The starting design was a 74-residue minibinder that rested mainly by its fourth helix on a protein-tyrosine-phosphatase from Pseudomonadota. All structures and binding effects described here were computed, and none was measured.

Target sequence: MFNRILTVCTGNICRSPAAEFLLRQRIEKAGKRIEARSAGIGALVNHPAAEATCAMMHARGVDLSAHRASQLTRERLRWAELVLVMETHHRDAVLAMDPTARGKTFLLGHWTKTEIPDPYRRGEEAHAEALQLIEEALEPWVSKLV

Starting binder sequence: MKFTEENKEKLRKAAEKFVKEQGKLTEEQEKAIKRLKESDFSAEAFRDFKSKFDNAPELYILMLKVVREAREQQ

Computed backbone of the complex, before any changes:
């Protein structure tokens, strides 16, 4: 039995797919397994990950080509044992959909004391900054989950 | 859900660390800890405990690991 982890952003094409795949990669490299998924509160349903995100993830040895954006639903929230969101307004949306998710929903950047800004349509530098913030934010989660 | 004595001790130490870092517990937090101990970590008391510490992800992650271990043992 593996822990079920859901990462959440808005469109599910930049931040949450990157977080999902990095989390899985790092936990598996530590010899453990999880079931990771991602979703968006206003998802571009069935779209692939953003091109900039794919390129930067590829440079890190992670292939996002199979990712297709999914809409956040109550069913997906019930599946998850841990919900990791990028910004406070994502947390608000999760709790509005399912208040019982409160005890399992946290900012990805809880320990780095940051939110992960939306890089969508903000250029290469914004995408790189968001990805760096995600990588830093994931480390305490990976360390505690393994 | 059953917890081993080792798992209960890990949860107790994590709760003590969290309390030390926060400085002071609310009355509701104190009651939740007491209920958890008195019920010998019953599932109901554990659910109540984490609802009172919903800003304590370290404790939540430790609980997830304990649950994972317990499931694997059953």
């Amino acid at each position: 039995m593996f822990n079920r982890i859901l990462t959440v952003c808005t469109g599910n094409i930049c931040r949450s797919p990157a977080a999902e795949f990095l989390l899985r990669q790092r936990i598996e490299k530590a010899g453990k397994r999880i079931e990771a998924r991602s979703a968006g509160i206003g998802a571009l349903v069935n779209h692939p990950a953003a091109e900039a995100t794919c390129a930067m993830m590829h440079a890190r040895g992670v292939d996002l080509s199979a990712h297709r954006a999914s809409q956040l639903t109550r069913e997906r929230l019930r599946w998850a044992e841990l919900v990791l969101v990028m910004e406070t307004h994502h947390r608000d949306a999760v709790l509005a959909m399912d208040p019982t998710a409160r005890g399992k929903t946290f900012l990805l950047g809880h320990w780095t004391k940051t939110e992960i800004p939306d890089p969508y349509r903000r250029g290469e530098e914004a995408h790189a900054e968001a990805l760096q913030l995600i990588e830093e934010a994931l480390e305490p989660w990976v360390s505690k989950l393994v | 859900m059953k917890f081993t004595e080792e798992n209960k001790e890990k949860l107790r130490k994590a709760a003590e660390k969290f309390v030390k870092e926060q400085g002071k517990l609310t009355e509701e937090q104190e009651k939740a800890i007491k209920r958890l101990k008195e019920s010998d970590f019953s599932a109901e008391a554990f659910r109540d405990f984490k609802s009172k510490f919903d800003n304590a992800p370290e404790l939540y992650i430790l609980m997830l690991k304990v649950v994972r271990e317990a499931r694997e043992q059953q």

Near the beginning of helix 4, binder Pro57 and Ile61 covered a largely hydrophobic patch formed by target Phe106, His110, Trp111, Trp141, Lys144 and Leu145. Binder Tyr60 and Leu64 lay against target Glu81. Farther along, binder Lys65, Arg68 and Arg71 made polar contacts around the two ends of the target chain, while Asp54, in the loop before the helix, leaned on target Arg102. Each variant below was built from the best design at that point, the incumbent, and compared with it.

## Variant 1: K65L

With K65L, the design was far less likely to bind, by the model. Binder Lys65 had donated hydrogen bonds to the backbone of target Lys144 and Val146 while resting against Leu145. A leucine side chain cannot make those bonds, a plausible reason for the loss, although the variant's placement was too uncertain to confirm it.

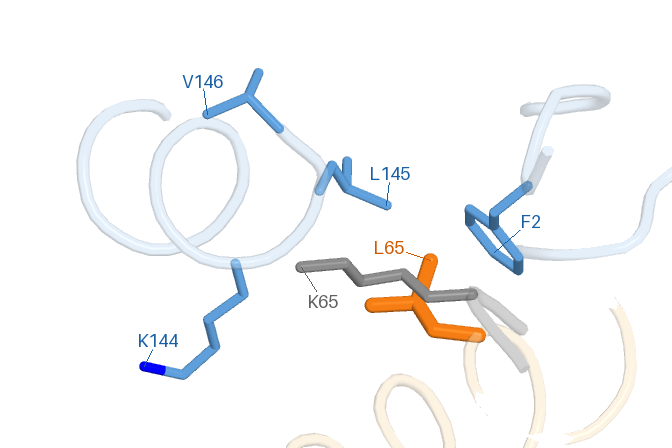
K65L beside target Lys144, Leu145 and Val146, with the old side chain in gray, the new one in orange and target residues in blue. Only one of the repeated predictions is pictured each time, with dashes for its possible hydrogen bonds; the discussion ignores those that don't recur across predictions.

## Variant 2: A56L+E58K

The pair A56L+E58K underperformed the starting design in silico. Binder Ala56, in the loop, had grazed target Phe106, and Glu58 on helix 4 had lain against target Lys144. The variant had no reliable docked arrangement. A lysine might have repelled Lys144, or a leucine might have crowded the loop, but the two effects could not be separated.

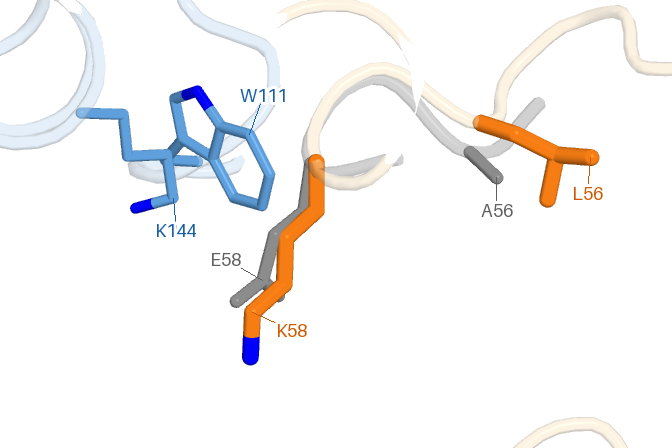
A56L+E58K, shown with target Trp111 and Lys144.

## Variant 3: I61E

I61E was expected to be a much weaker binder. Binder Ile61 had nestled among target Trp111, Trp141, Lys144 and Leu145. The model could not place the variant with confidence, but burying a carboxylate among these mostly nonpolar groups would probably carry a heavy cost in lost hydration.

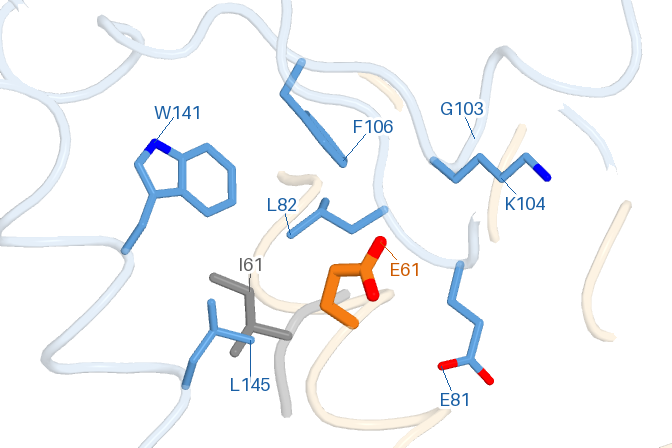
I61E laid onto the starting design's pose, near target Leu82, Phe106, Trp141 and Leu145.

## Variant 4: I61W

At the same position, I61W also fell far short of the incumbent in silico. The isoleucine's contacts with the target tryptophans again gave way to an uncertain pose. Tryptophan is hydrophobic but much larger, so the two substitutions together suggested a site that selects for size and shape as well as nonpolar character.

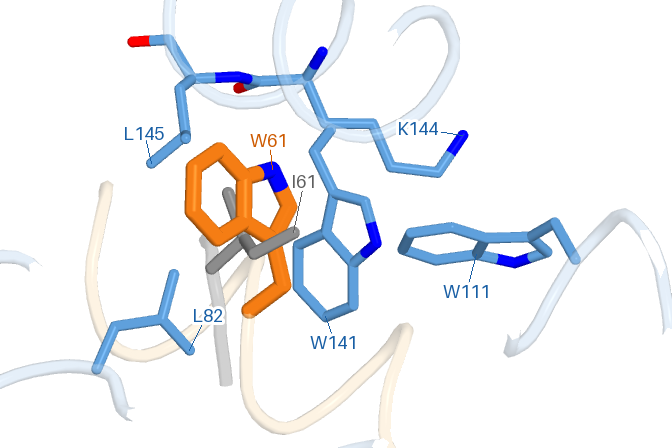
I61W superimposed on the starting design's pose, with target Trp111, Trp141, Lys144 and Leu145.

## Variant 5: F53L+D54V

F53L+D54V improved the modelled interface and became the incumbent. In the binder's loop, Phe53 had made no lasting contact with the target, whereas Leu53 brushed target Gly103. Val54 lay against target Arg102, as the aspartate had. The loop may have fitted the surface more comfortably, but the contact changes were small, and this comparison credited neither mutation alone.

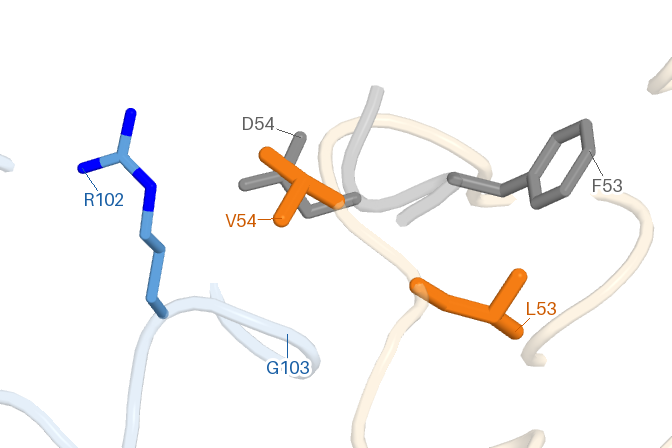
F53L+D54V next to target Arg102 and Gly103.

## Variant 6: K65E

The charge reversal K65E made the modelled interface deteriorate sharply. Binder Lys65 had bonded to the backbone of target Lys144 and Val146, and Glu65 found no consistent partner. Backbone carbonyls accept hydrogen bonds, which a charged glutamate cannot supply. Like the leucine result, this pointed to a need for a donor, probably a positively charged one.

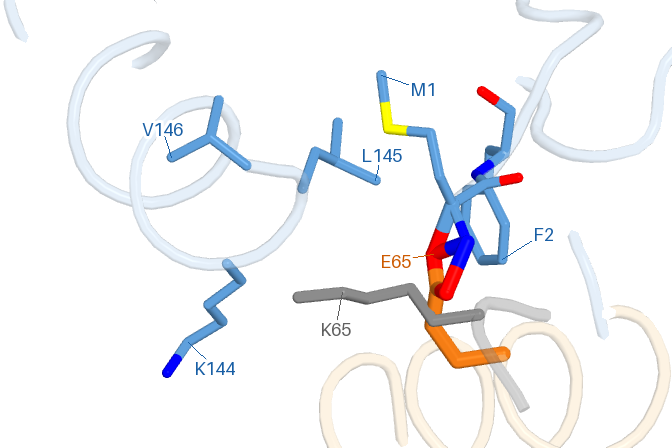
K65E with target Met1, Phe2 and Lys144 through Val146.

## Variant 7: V54L

V54L gave what was expected to be a weaker binder. Both valine and leucine at this binder loop position rested against target Arg102, so the contacts did not explain the difference. The longer, differently branched side chain may simply have suited the loop less well.

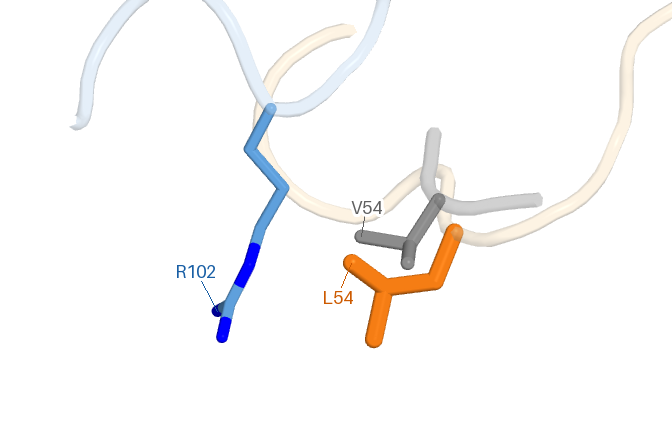
V54L beside target Arg102.

## Variant 8: Y60V

Y60V outperformed the incumbent in silico and was carried forward. On helix 4, binder Tyr60 had hydrogen-bonded to the backbone of target Glu81 and touched Glu81, Leu82, Lys104 and Phe106. Valine kept only the Phe106 contact.

Its neighbors changed too. Binder Leu64 gained a backbone hydrogen bond to target Asn3 and a contact with Leu82, and binder Arg68 bonded to the backbone of target Leu145. Meanwhile, binder Glu58 and Arg68 lost their packing against target Lys144 and Met1, respectively. The smaller side chain may have let the helix settle more favorably. A residue with many contacts is not necessarily the best one for the interface as a whole.

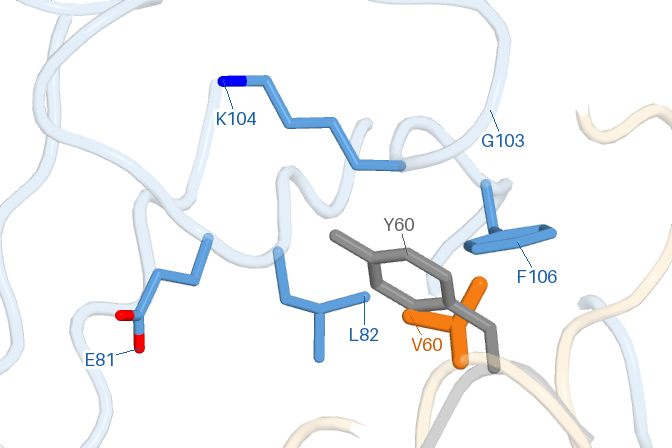
Y60V among target Glu81, Leu82, Lys104 and Phe106.

## Variant 9: R71E

By the model, R71E left the design less likely to bind. Binder Arg71, late in helix 4, had formed a salt bridge with target Glu81 and a hydrogen bond to the backbone of Phe2, despite sitting near the like-charged Arg4. Glutamate retained only the contact with target Met1. Losing the two polar links apparently outweighed both the relief from repulsion and the contacts that binder Lys65 and Arg68 gained.

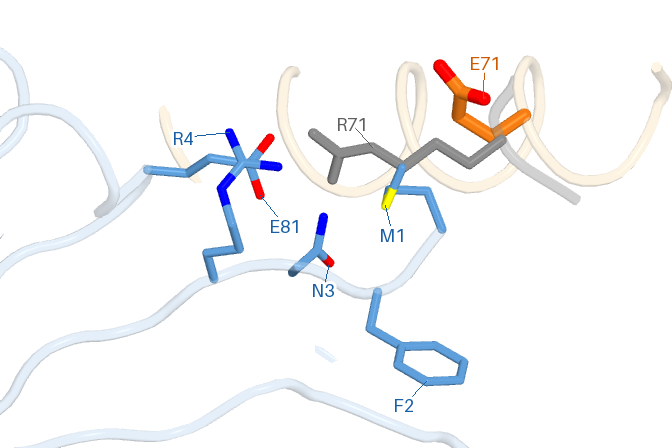
R71E with target Met1, Phe2, Arg4 and Glu81.

## Variant 10: R68Y

The modelled interface deteriorated greatly with R68Y. Binder Arg68 had reached from helix 4 to bond with the backbone of target Leu145, though this brought it close to the positive Lys32. Tyrosine lay against target Phe2 instead. An aromatic contact seemed a poor substitute for that tie to the target's C-terminal end.

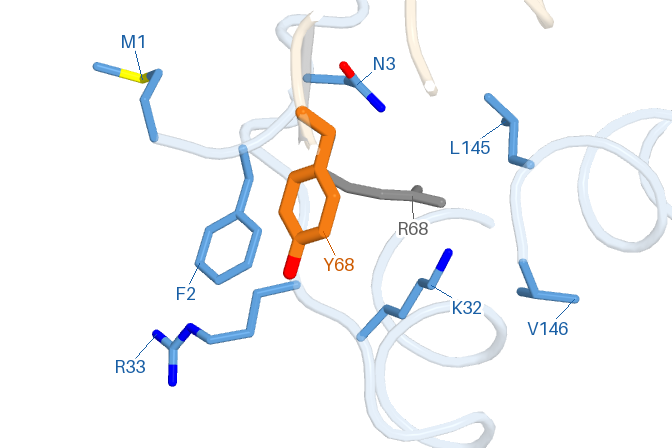
R68Y surrounded by target Phe2, Asn3, Lys32 and Leu145.

## Variant 11: V54D

V54D, which restored the starting residue, performed about the same in silico, and the incumbent kept its valine. Binder Val54 had been in only faint contact with target Arg102. Aspartate sat against it and added a salt bridge to target Arg91, while binder Lys50 gained a bond to the backbone of target Glu81. Surface salt bridges often yield little because water competes for both charges. The tie also hinted that F53L had mattered more in the earlier pair, although position 60 had changed in between.

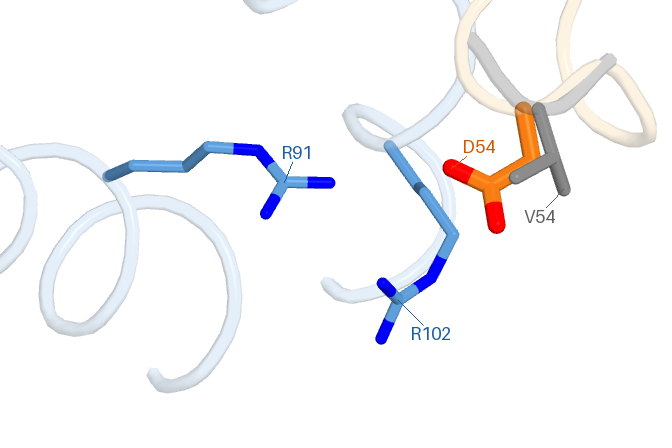
V54D with target Arg91 and Arg102.

## Variant 12: S51N

In helix 3, S51N underperformed in silico. Binder Ser51 had sat against target Thr100, while asparagine made no persistent target contact, and binder Leu64 lost its packing against target Asn3. The larger amide may have fitted poorly in the space available to serine.

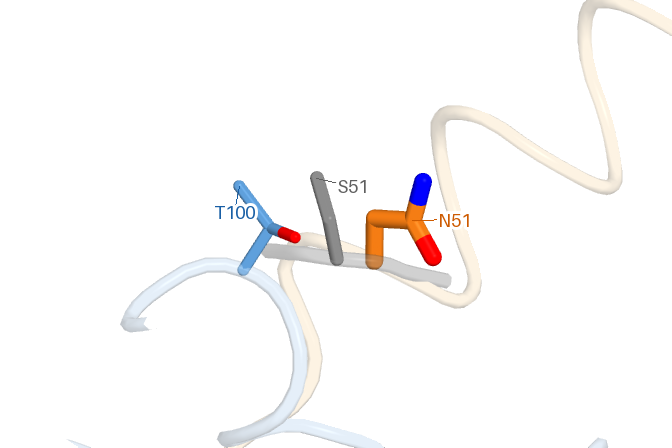
S51N near target Thr100.

## Variant 13: S51L

S51L was expected to bind far more weakly than the incumbent. Leucine preserved the contact with target Thr100, so losing that contact could not explain both results at this position. Binder Arg68 gained a hydrogen bond to target Asn3, and Leu64 again lost its packing there. Both replacements were larger than serine, making limited room the simplest inference.

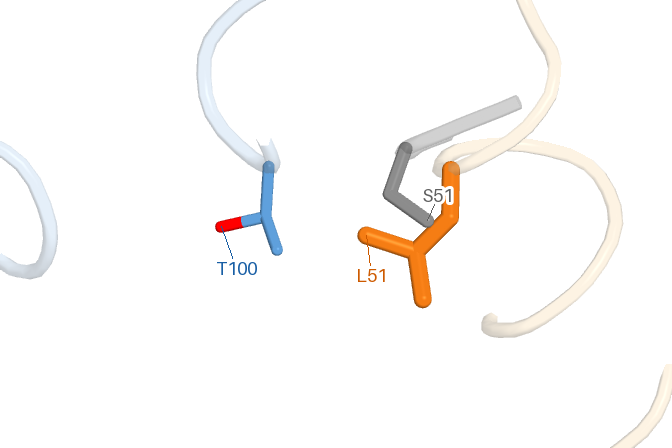
S51L alongside target Thr100.

## Variant 14: I33L

I33L made the design more likely to bind, by the model, and joined the incumbent. Neither side chain at this helix 2 position kept contact with the target. Elsewhere, binder Lys50 gained a hydrogen bond to the backbone of target Glu81, and binder Leu64 lost its packing against target Asn3. These shifts did not clearly explain the gain, which may have come from the binder's own internal packing.

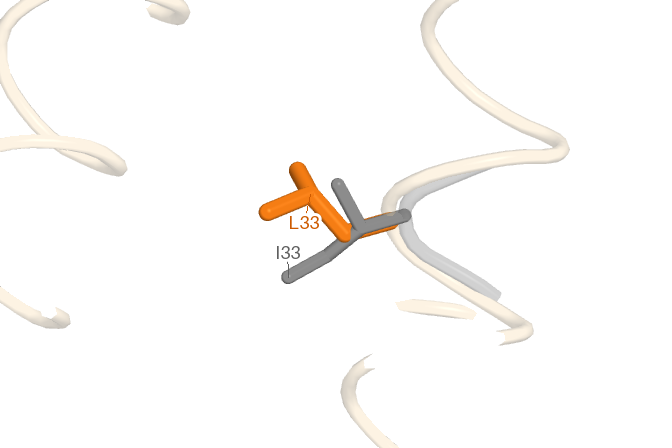
I33L in the binder, with no target residue near enough to be drawn.

## Variant 15: K50L

With K50L the modelled interface improved, and the mutation was kept. Binder Lys50, in helix 3, gave up its bond to the backbone of target Glu81, and leucine only skimmed target Gly103. However, binder Val54 now rested against target Arg102, and binder Leu64 against target Asn3 and Leu145, while binder Ser51 left target Thr100. The benefit plausibly came from this wider resettling more than from the leucine's own contact.

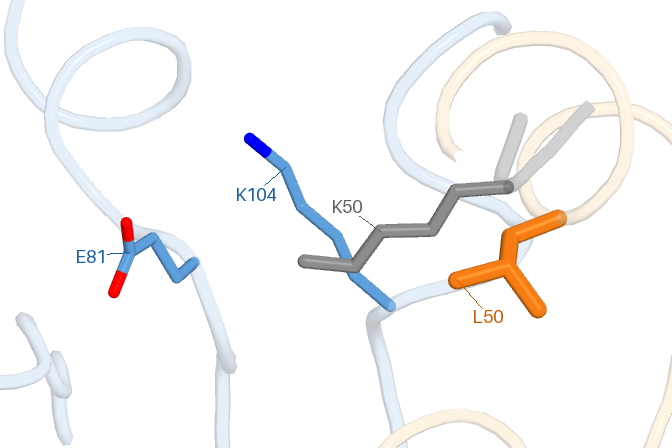
K50L shown with target Glu81 and Lys104.

## Variant 16: L53Y+R68K

L53Y+R68K underperformed in silico by a wide margin. Binder Leu53 had lightly touched target Arg102 and Gly103, and tyrosine retained only the latter. Binder Lys68 lay against target Asn3, without arginine's contact with Lys32 or its bond to the Leu145 backbone. Binder Leu64 also lost contact with Leu145. The missing backbone bond echoed R68Y, but the bulkier residue at position 53 could also have contributed.

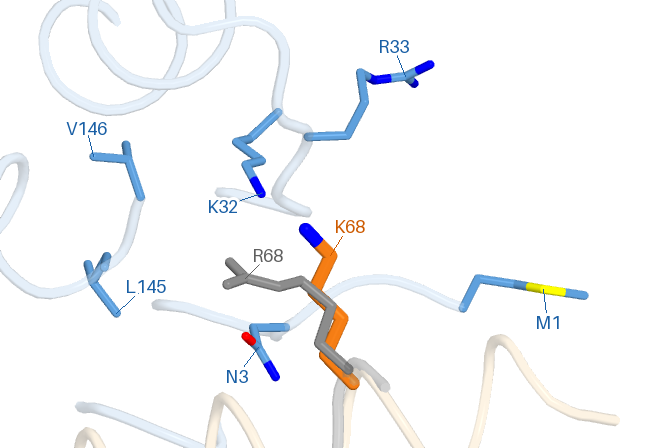
The R68K mutation with target Asn3, Lys32 and Leu145.

## The best design and what the target favors

The best design was variant 15, which carried I33L+K50L+F53L+D54V+Y60V. It was expected to be a much stronger binder than the starting design, and its interface was predicted with confidence.

Final binder sequence: MKFTEENKEKLRKAAEKFVKEQGKLTEEQEKALKRLKESDFSAEAFRDFLSKLVNAPELVILMLKVVREAREQQ

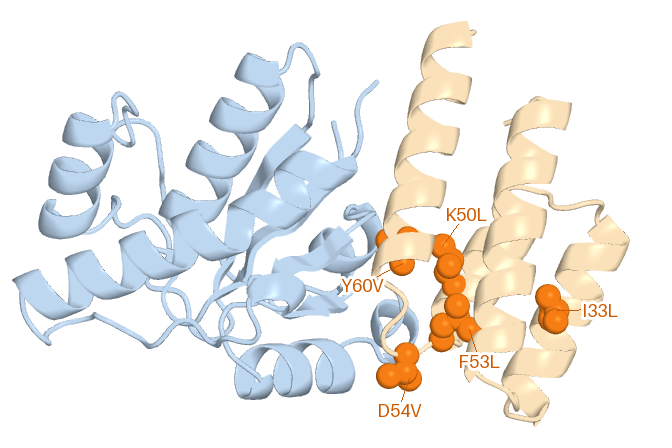
The whole final complex, with the target in pale blue, the binder in pale orange and side chains that differ from the start as orange spheres.

The predictions favored a helix with compact nonpolar side chains at its center. Binder Pro57, Val60, Ile61 and Leu64 covered the target surface around Leu82, Phe106, Trp111, Trp141 and Leu145, with binder Glu58 forming a salt bridge to target Lys144 at the edge. Valine was preferred to tyrosine at position 60, and isoleucine was strongly preferred to glutamate or tryptophan at 61.

Beyond that patch, they favored long, positive hydrogen-bond donors. Binder Lys65 and Arg68 bonded to the target's C-terminal backbone, and Arg71 engaged target Phe2 and Glu81. The two arginines were worth keeping in the model even with positive target residues nearby.

Outside helix 4, the favored combination had leucines at binder positions 33, 50 and 53, a small serine at 51, and valine at 54, where aspartate did about as well. The predictions argued against extra bulk at 51 or 61, leucine at 54, acidic residues at 61, 65 or 71, and replacements at 65 or 68 that gave up the hydrogen bonds to the target's backbone.